# Fitting a nanobody to a bacterial nucleotidyltransferase domain

The site on this bacterial polymerase beta nucleotidyltransferase domain-containing protein mixes nonpolar and charged side chains across helices, strands and loops. A binder has to cover the greasy parts without stripping water from charges it cannot pair with.

Target sequence, possibly one domain of the protein: MQIRERDLKILQAIFSRFASVRRVLLFGSRATGTARRASDIDLAVVAPEMSPSEWTELAEQVEESSIIYRIDLVRLDTLPEGTLKEYILREGIPIYQAGES

Starting nanobody (VHH): QVQLVETGGGLVQAGGSLRLSCVASGGTSDSFITGWFRQAPGKERDFVAGIYSGGSNTYYQDSVKGRFTISRDNAKNTVYLQMNSLKPEDTAVYYCKAIYSGPDSPGGLYSVWGRGTLVTVSS

Modelled complex:
Amino acid sequence: MQIRERDLKILQAIFSRFASVRRVLLFGSRATGTARRASDIDLAVVAPEMSPSEWTELAEQVEESSIIYRIDLVRLDTLPEGTLKEYILREGIPIYQAGES
Amino acid sequence: QVQLVETGGGLVQAGGSLRLSCVASGGTSDSFITGWFRQAPGKERDFVAGIYSGGSNTYYQDSVKGRFTISRDNAKNTVYLQMNSLKPEDTAVYYCKAIYSGPDSPGGLYSVWGRGTLVTVSS
């Protein structure tokens, strides 16, 4: 259990470097109608003003982190309307919010 | 298997207070994150408040900030939602959801939902 607490703090530190990240939601790996990946942590990022280059940099920092779990990032504000986006909005739990320091 | 039971719902006048409890049983470890959600009639279920396993990180929907407080007592395997200054728009079935690490798996997360407790706020 405490291993995952350390990983959460690493993620929060990464997200805090990007002013365009407003919120990050933790959701389950189960998505209706999609193939499941062997991801350990699924995160939805709310960043409506983030540029594509900032998104790439964020993804690289998460990938290059010391976290040993496989992390799947999706960008919530660019997801098409549909089952996955609705699931994330209904079921996700915030783990990061800008301005909540 | 972990089971979650919500208690503390009921009828209360606007401006009043209630404390909800989410009691976990059947598990061998503390939840990673526990959250409260609510579903008003005819609406989608909506996030209300969440608490991280260490107890220091809390998150709230904007409409409840300053009025609701989430807390946990790990010795009792219980997460509380203190609801103050209740408004009629807070009327809903309140559900708790807890997220756990999978045993021995490479890090799969599992969620468990409670059955819900009804909160009715009269004007």

Residues are numbered sequentially along each chain, not by an antibody scheme. All structures and changes in binding here are computed, not measured.

## F32->L

The CDR1 swap F32->L reduces predicted binding relative to the starting design. It replaces an aromatic ring with a smaller, branched side chain, but neither design docks reliably, so contacts cannot explain the difference.

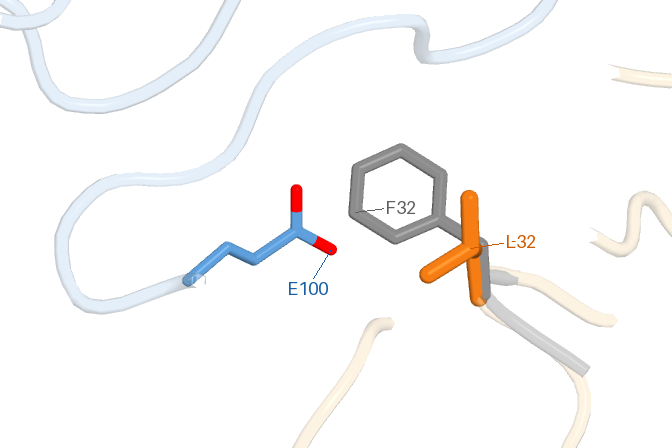
F32->L near target E100, with the old binder laid onto the new pose (old side chain gray, new orange, target residues blue). These views use one predicted model apiece and draw its polar contacts as dashes; only those that persist from model to model count as bonds in the text.

## D30->M

With D30->M, also in CDR1, predicted binding is unchanged. Trading a negative charge for a flexible nonpolar chain leaves the placement uncertain, and the starting design stays.

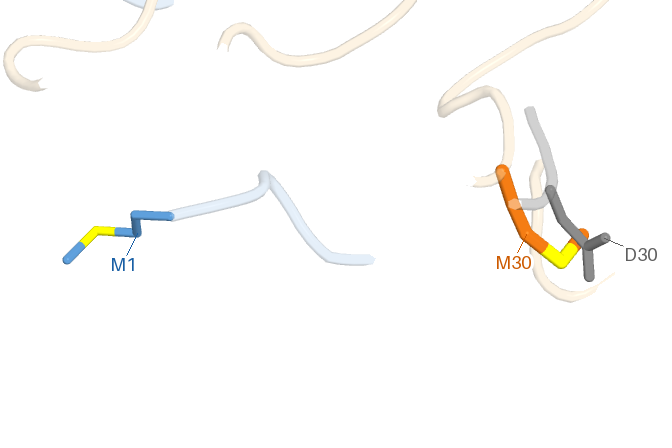
D30->M with target M1.

## N57->W/Y59->F

The CDR2 pair N57->W/Y59->F is predicted to be beneficial and becomes the best design so far. A credible pose now emerges, with binder W57 against target Q12 and binder F59 across target P94, I95 and Y96. Greater hydrophobicity plausibly suits that stretch of strand, though neither swap can take the credit alone.

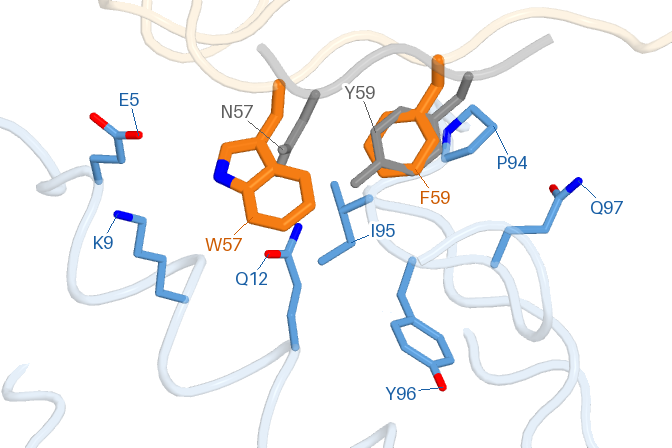
N57->W/Y59->F with target E5, K9, Q12 and P94 through Q97.

## I99->V

Shortening a CDR3 side chain with I99->V is predicted to be neutral. Isoleucine rests against target L26 and I93, whereas valine only grazes I93. That packing apparently has some slack, and I99 is retained.

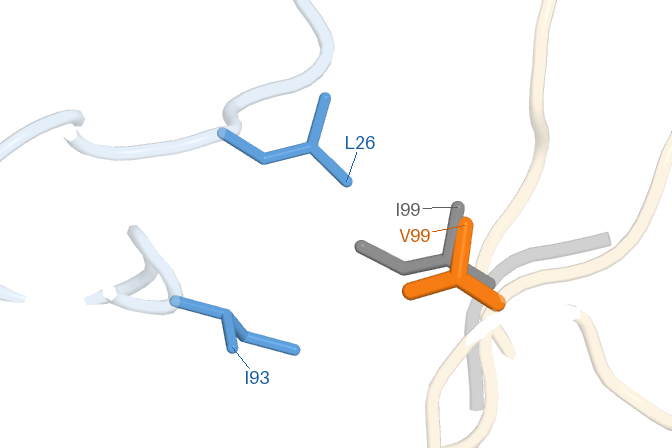
I99->V with target L26 and I93.

## T28->S

T28->S in CDR1 leaves predicted binding unchanged. Neither side chain holds a lasting contact with the target, which likely explains why the methyl group is dispensable. T28 stays.

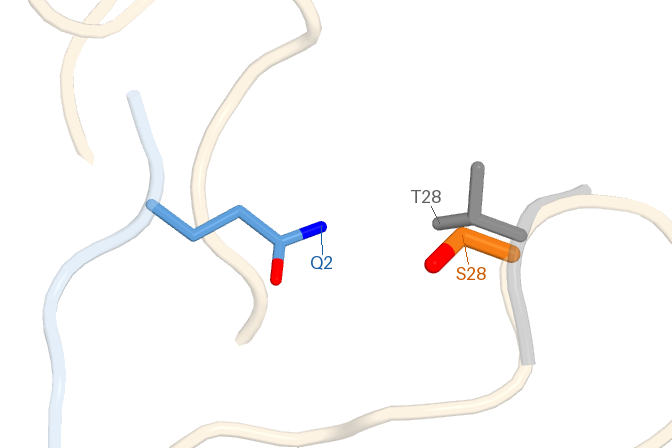
T28->S with target Q2.

## K97->H

Predicted binding is sharply reduced by K97->H, at the base of CDR3. The lysine forms a salt bridge with target E91 and hydrogen bonds to its backbone; with histidine, the model cannot place the binder reliably. Histidine is shorter and mostly uncharged at neutral pH, so it probably cannot supply the same anchor. The swap is dropped.

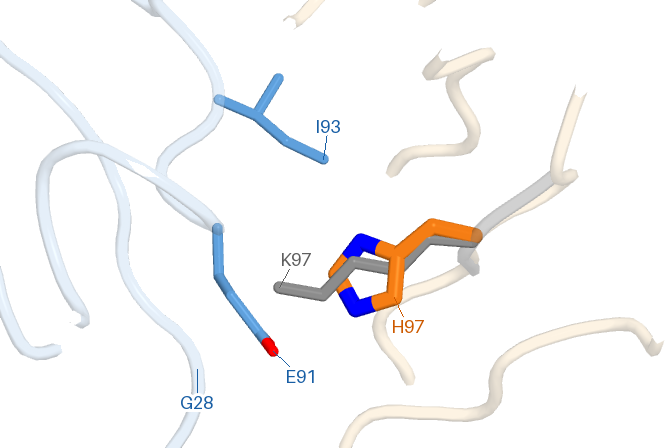
K97->H laid onto the earlier design's pose, with target G28, E91 and I93.

## F32->L with W57 and F59 present

In this background, F32->L improves predicted binding and is carried forward. Phenylalanine contacts target I3 and L26, while leucine contacts I3 and R4. Elsewhere, binder I33 gains target L8, binder Y52 reaches target Q12, and binder S53 hydrogen bonds to target E5.

The smaller side chain may let CDR1 and CDR2 settle against the helix. Since the same swap is unfavorable in the poorly placed starting design, its value appears to depend on the surrounding interface.

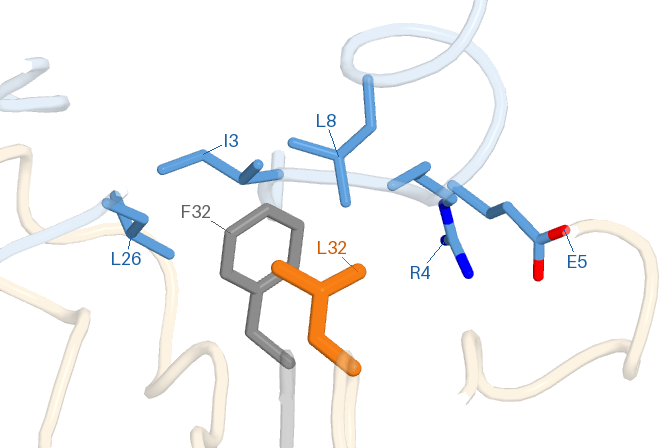
F32->L with target I3, R4, E5, L8 and L26.

## F59->V/L109->R

The combination F59->V/L109->R is predicted to be strongly deleterious and is discarded. Beforehand, binder F59 lies against target P94, and L109 in CDR3 covers target I3 and L26. Afterward, no dependable pose remains. Shrinking the ring or putting a charge on a greasy patch could each be responsible.

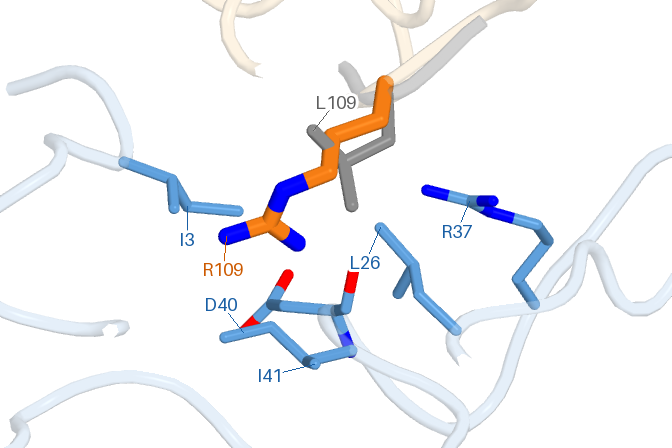
L109->R laid onto the earlier design's pose, with target I3, L26, R37, D40 and I41.

## S56->Y/W57->N

S56->Y/W57->N greatly reduces predicted binding, so both CDR2 swaps are set aside. Binder S56 only brushes target E5 and K9, while W57 contacts target Q12, I95, Y96 and S101. The variant has no well-defined placement. Tyrosine may crowd the helix, or asparagine may suit its neighbors poorly; the pair cannot separate these possibilities.

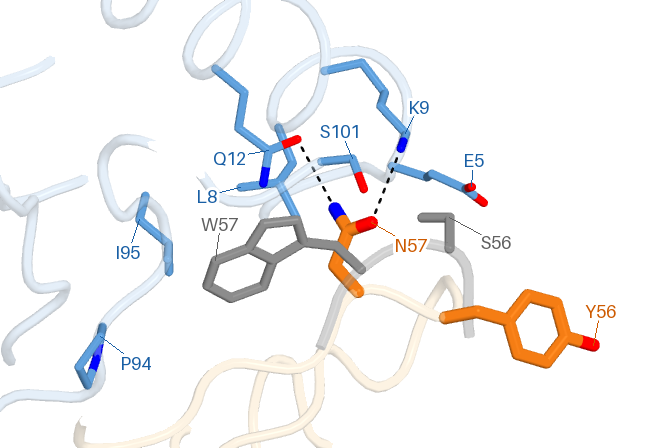
S56->Y/W57->N with target E5, L8, K9, Q12, P94, I95 and S101.

## Y52->F

Removing a CDR2 hydroxyl with Y52->F is predicted to be beneficial, giving a new best design so far. Tyrosine sits against target E5, L8, K9 and Q12 and hydrogen bonds to Q12 and the I95 backbone. Phenylalanine gives up those bonds but keeps the packing and extends it to I95.

Burying a hydroxyl costs hydration, and its bonds here may not repay that cost. The gain comes even though binder W57 loses target S101 and binder D62 approaches the like-charged target E100.

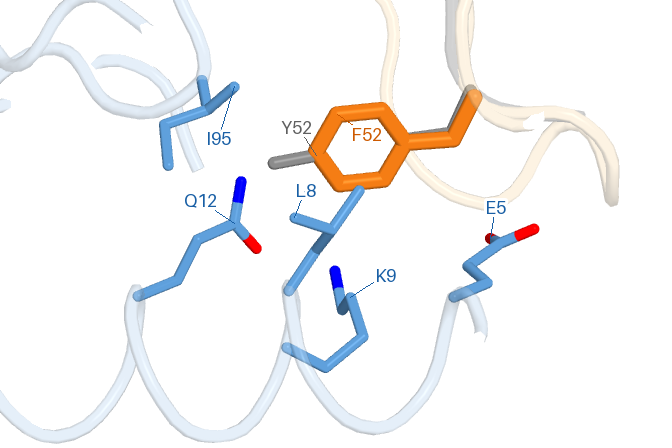
Y52->F with target E5, L8, K9, Q12 and I95.

## S105->V

Predicted binding is unchanged by S105->V in CDR3. Serine only skims target M1, and valine finds no regular partner. Binder S101 loses target Q2, while binder D62 moves away from target E100. With little for valine to bury, the position looks peripheral, and S105 stays.

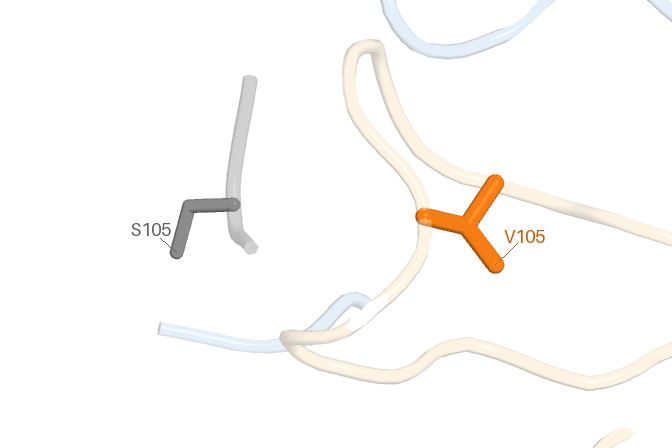
S105->V, with the old binder laid onto the new pose and no target residue close enough to draw.

## F59->V/L109->G

F59->V/L109->G brings a large reduction in predicted binding and is not kept. Valine retains the contacts that F59 makes with target P94 and Q97 but loses E100. Glycine merely grazes target G28, giving up leucine's cover of I3 and L26 and its backbone hydrogen bond with R30.

The pose shifts, separating binder L32, F52 and W57 from target L8, K9 and Y96, respectively. Lost nonpolar bulk and a floppier CDR3 are plausible causes, but neither swap is isolated.

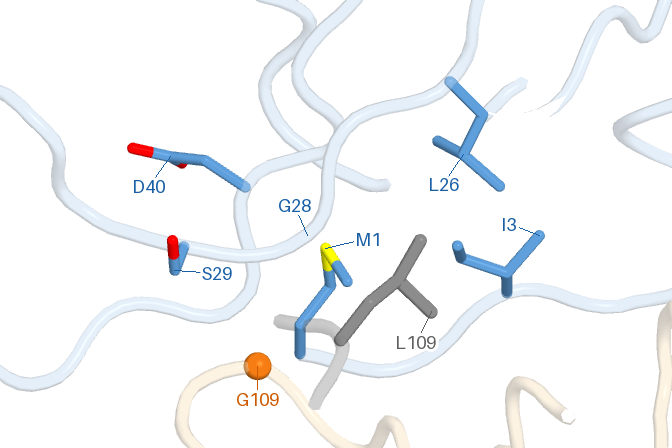
L109->G with target M1, I3, L26, G28, S29 and D40.

## L109->K

On its own, L109->K is predicted to be strongly deleterious. Leucine's contacts with target I3, L26 and R30 give way to an uncertain pose, so L109 stays. A charge is probably too costly to bury against I3 and L26. The arginine and glycine variants also fit a need for nonpolar bulk here, although both carry F59->V.

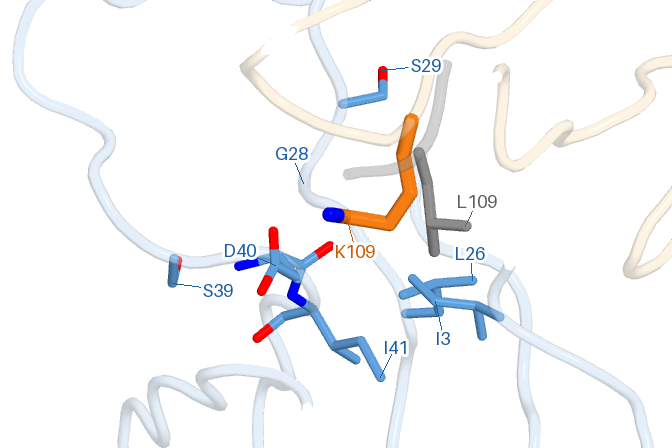
L109->K laid onto the earlier design's pose, with target I3, L26, G28, S29, S39, D40 and I41.

## D104->E

Lengthening a CDR3 acid with D104->E is predicted to be neutral and is not adopted. Aspartate forms a salt bridge with target R30, whereas glutamate makes no persistent contact. The bridge may be worth little, or its loss may be offset as binder D62 leaves target E100.

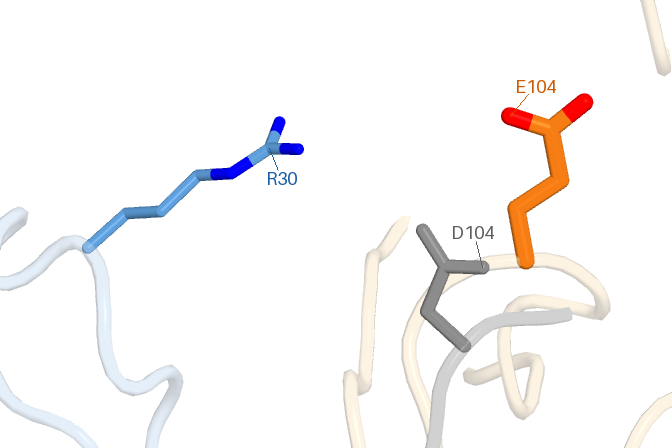
D104->E with target R30.

## L32->K

With L32->K, predicted binding is markedly reduced. Leucine nestles against target I3, R4 and L8, but the lysine variant cannot be docked with confidence. Its charge would probably face nonpolar neighbors and the positive R4, so L32 is retained.

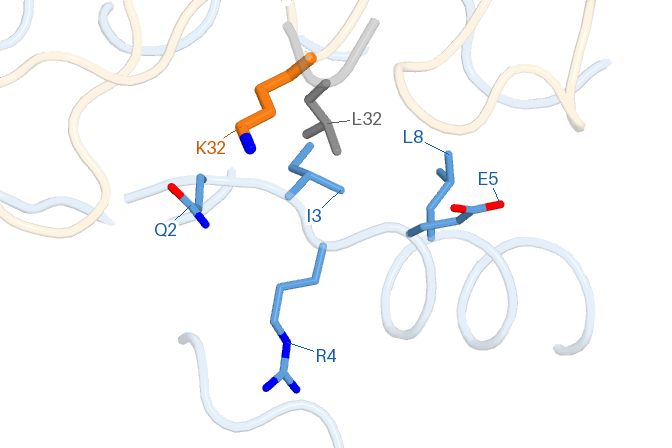
L32->K with target Q2, I3, R4, E5 and L8.

## W57->T

W57->T improves predicted binding and is kept. Tryptophan spreads over target Q12, P94, I95 and Y96, whereas threonine hydrogen bonds to target K9. Binder F59 gains target I95 and Y96, suggesting that the smaller neighbor gives it room. Binder L32 trades target I3 for E5, and binder F52 loses target K9 and Q12.

Tryptophan is therefore not required, and its removal alone may not explain the S56->Y/W57->N result.

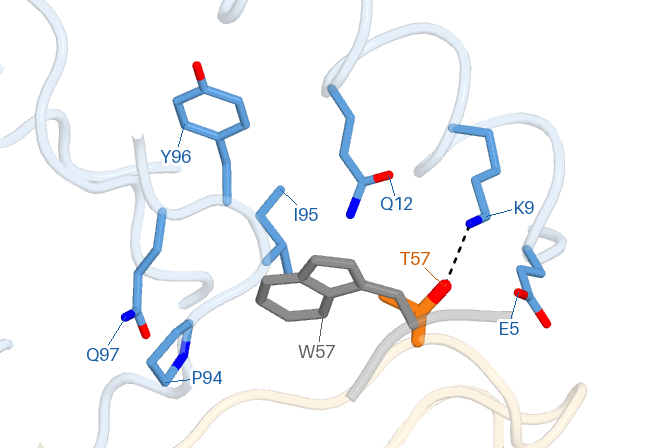
W57->T with target E5, K9, Q12 and P94 through Q97.

## The resulting design

The overall best carries F32->L/Y52->F/N57->T/Y59->F. It has a confidently modelled interface and greatly improved predicted binding over the start.

Final sequence: QVQLVETGGGLVQAGGSLRLSCVASGGTSDSLITGWFRQAPGKERDFVAGIFSGGSTTFYQDSVKGRFTISRDNAKNTVYLQMNSLKPEDTAVYYCKAIYSGPDSPGGLYSVWGRGTLVTVSS

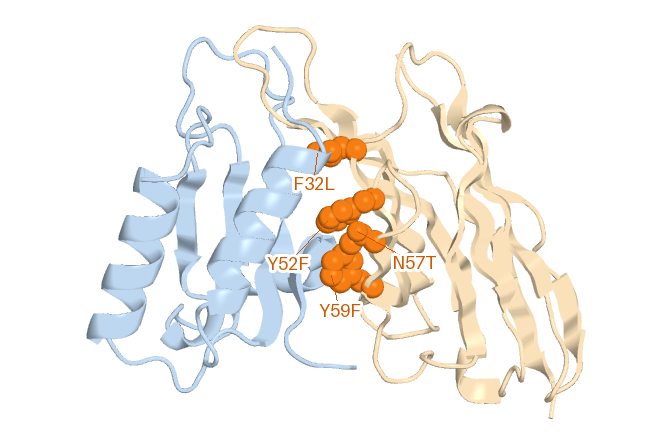
The whole final complex, with the target pale blue, the binder pale orange and side chains that differ from the start as orange spheres.

## What this target wants

The predictions favor nonpolar cover for the target's greasy patches: binder L109 over target I3 and L26, L32 beside target L8, and F52 against target L8 and I95. Binder F59 follows target P94 through Q97, though its contribution is never tested alone. Binder I33 and framework F37 and F47, all unvaried, surround target I93.

The clearest polar preference is a long, positive side chain at binder position 97 for target E91, which framework R45 and W113 also engage. Along the helix, the modelled interface uses small hydrogen bonders, with binder S53 meeting target E5 and T57 meeting target K9.

Binder positions 28, 99, 104 and 105 tolerate the swaps tried without gaining from them. The predictions argue against lysine at 32 or 109 and histidine at 97, and they favor leaving off the hydroxyl at 52 and the bulky ring at 57.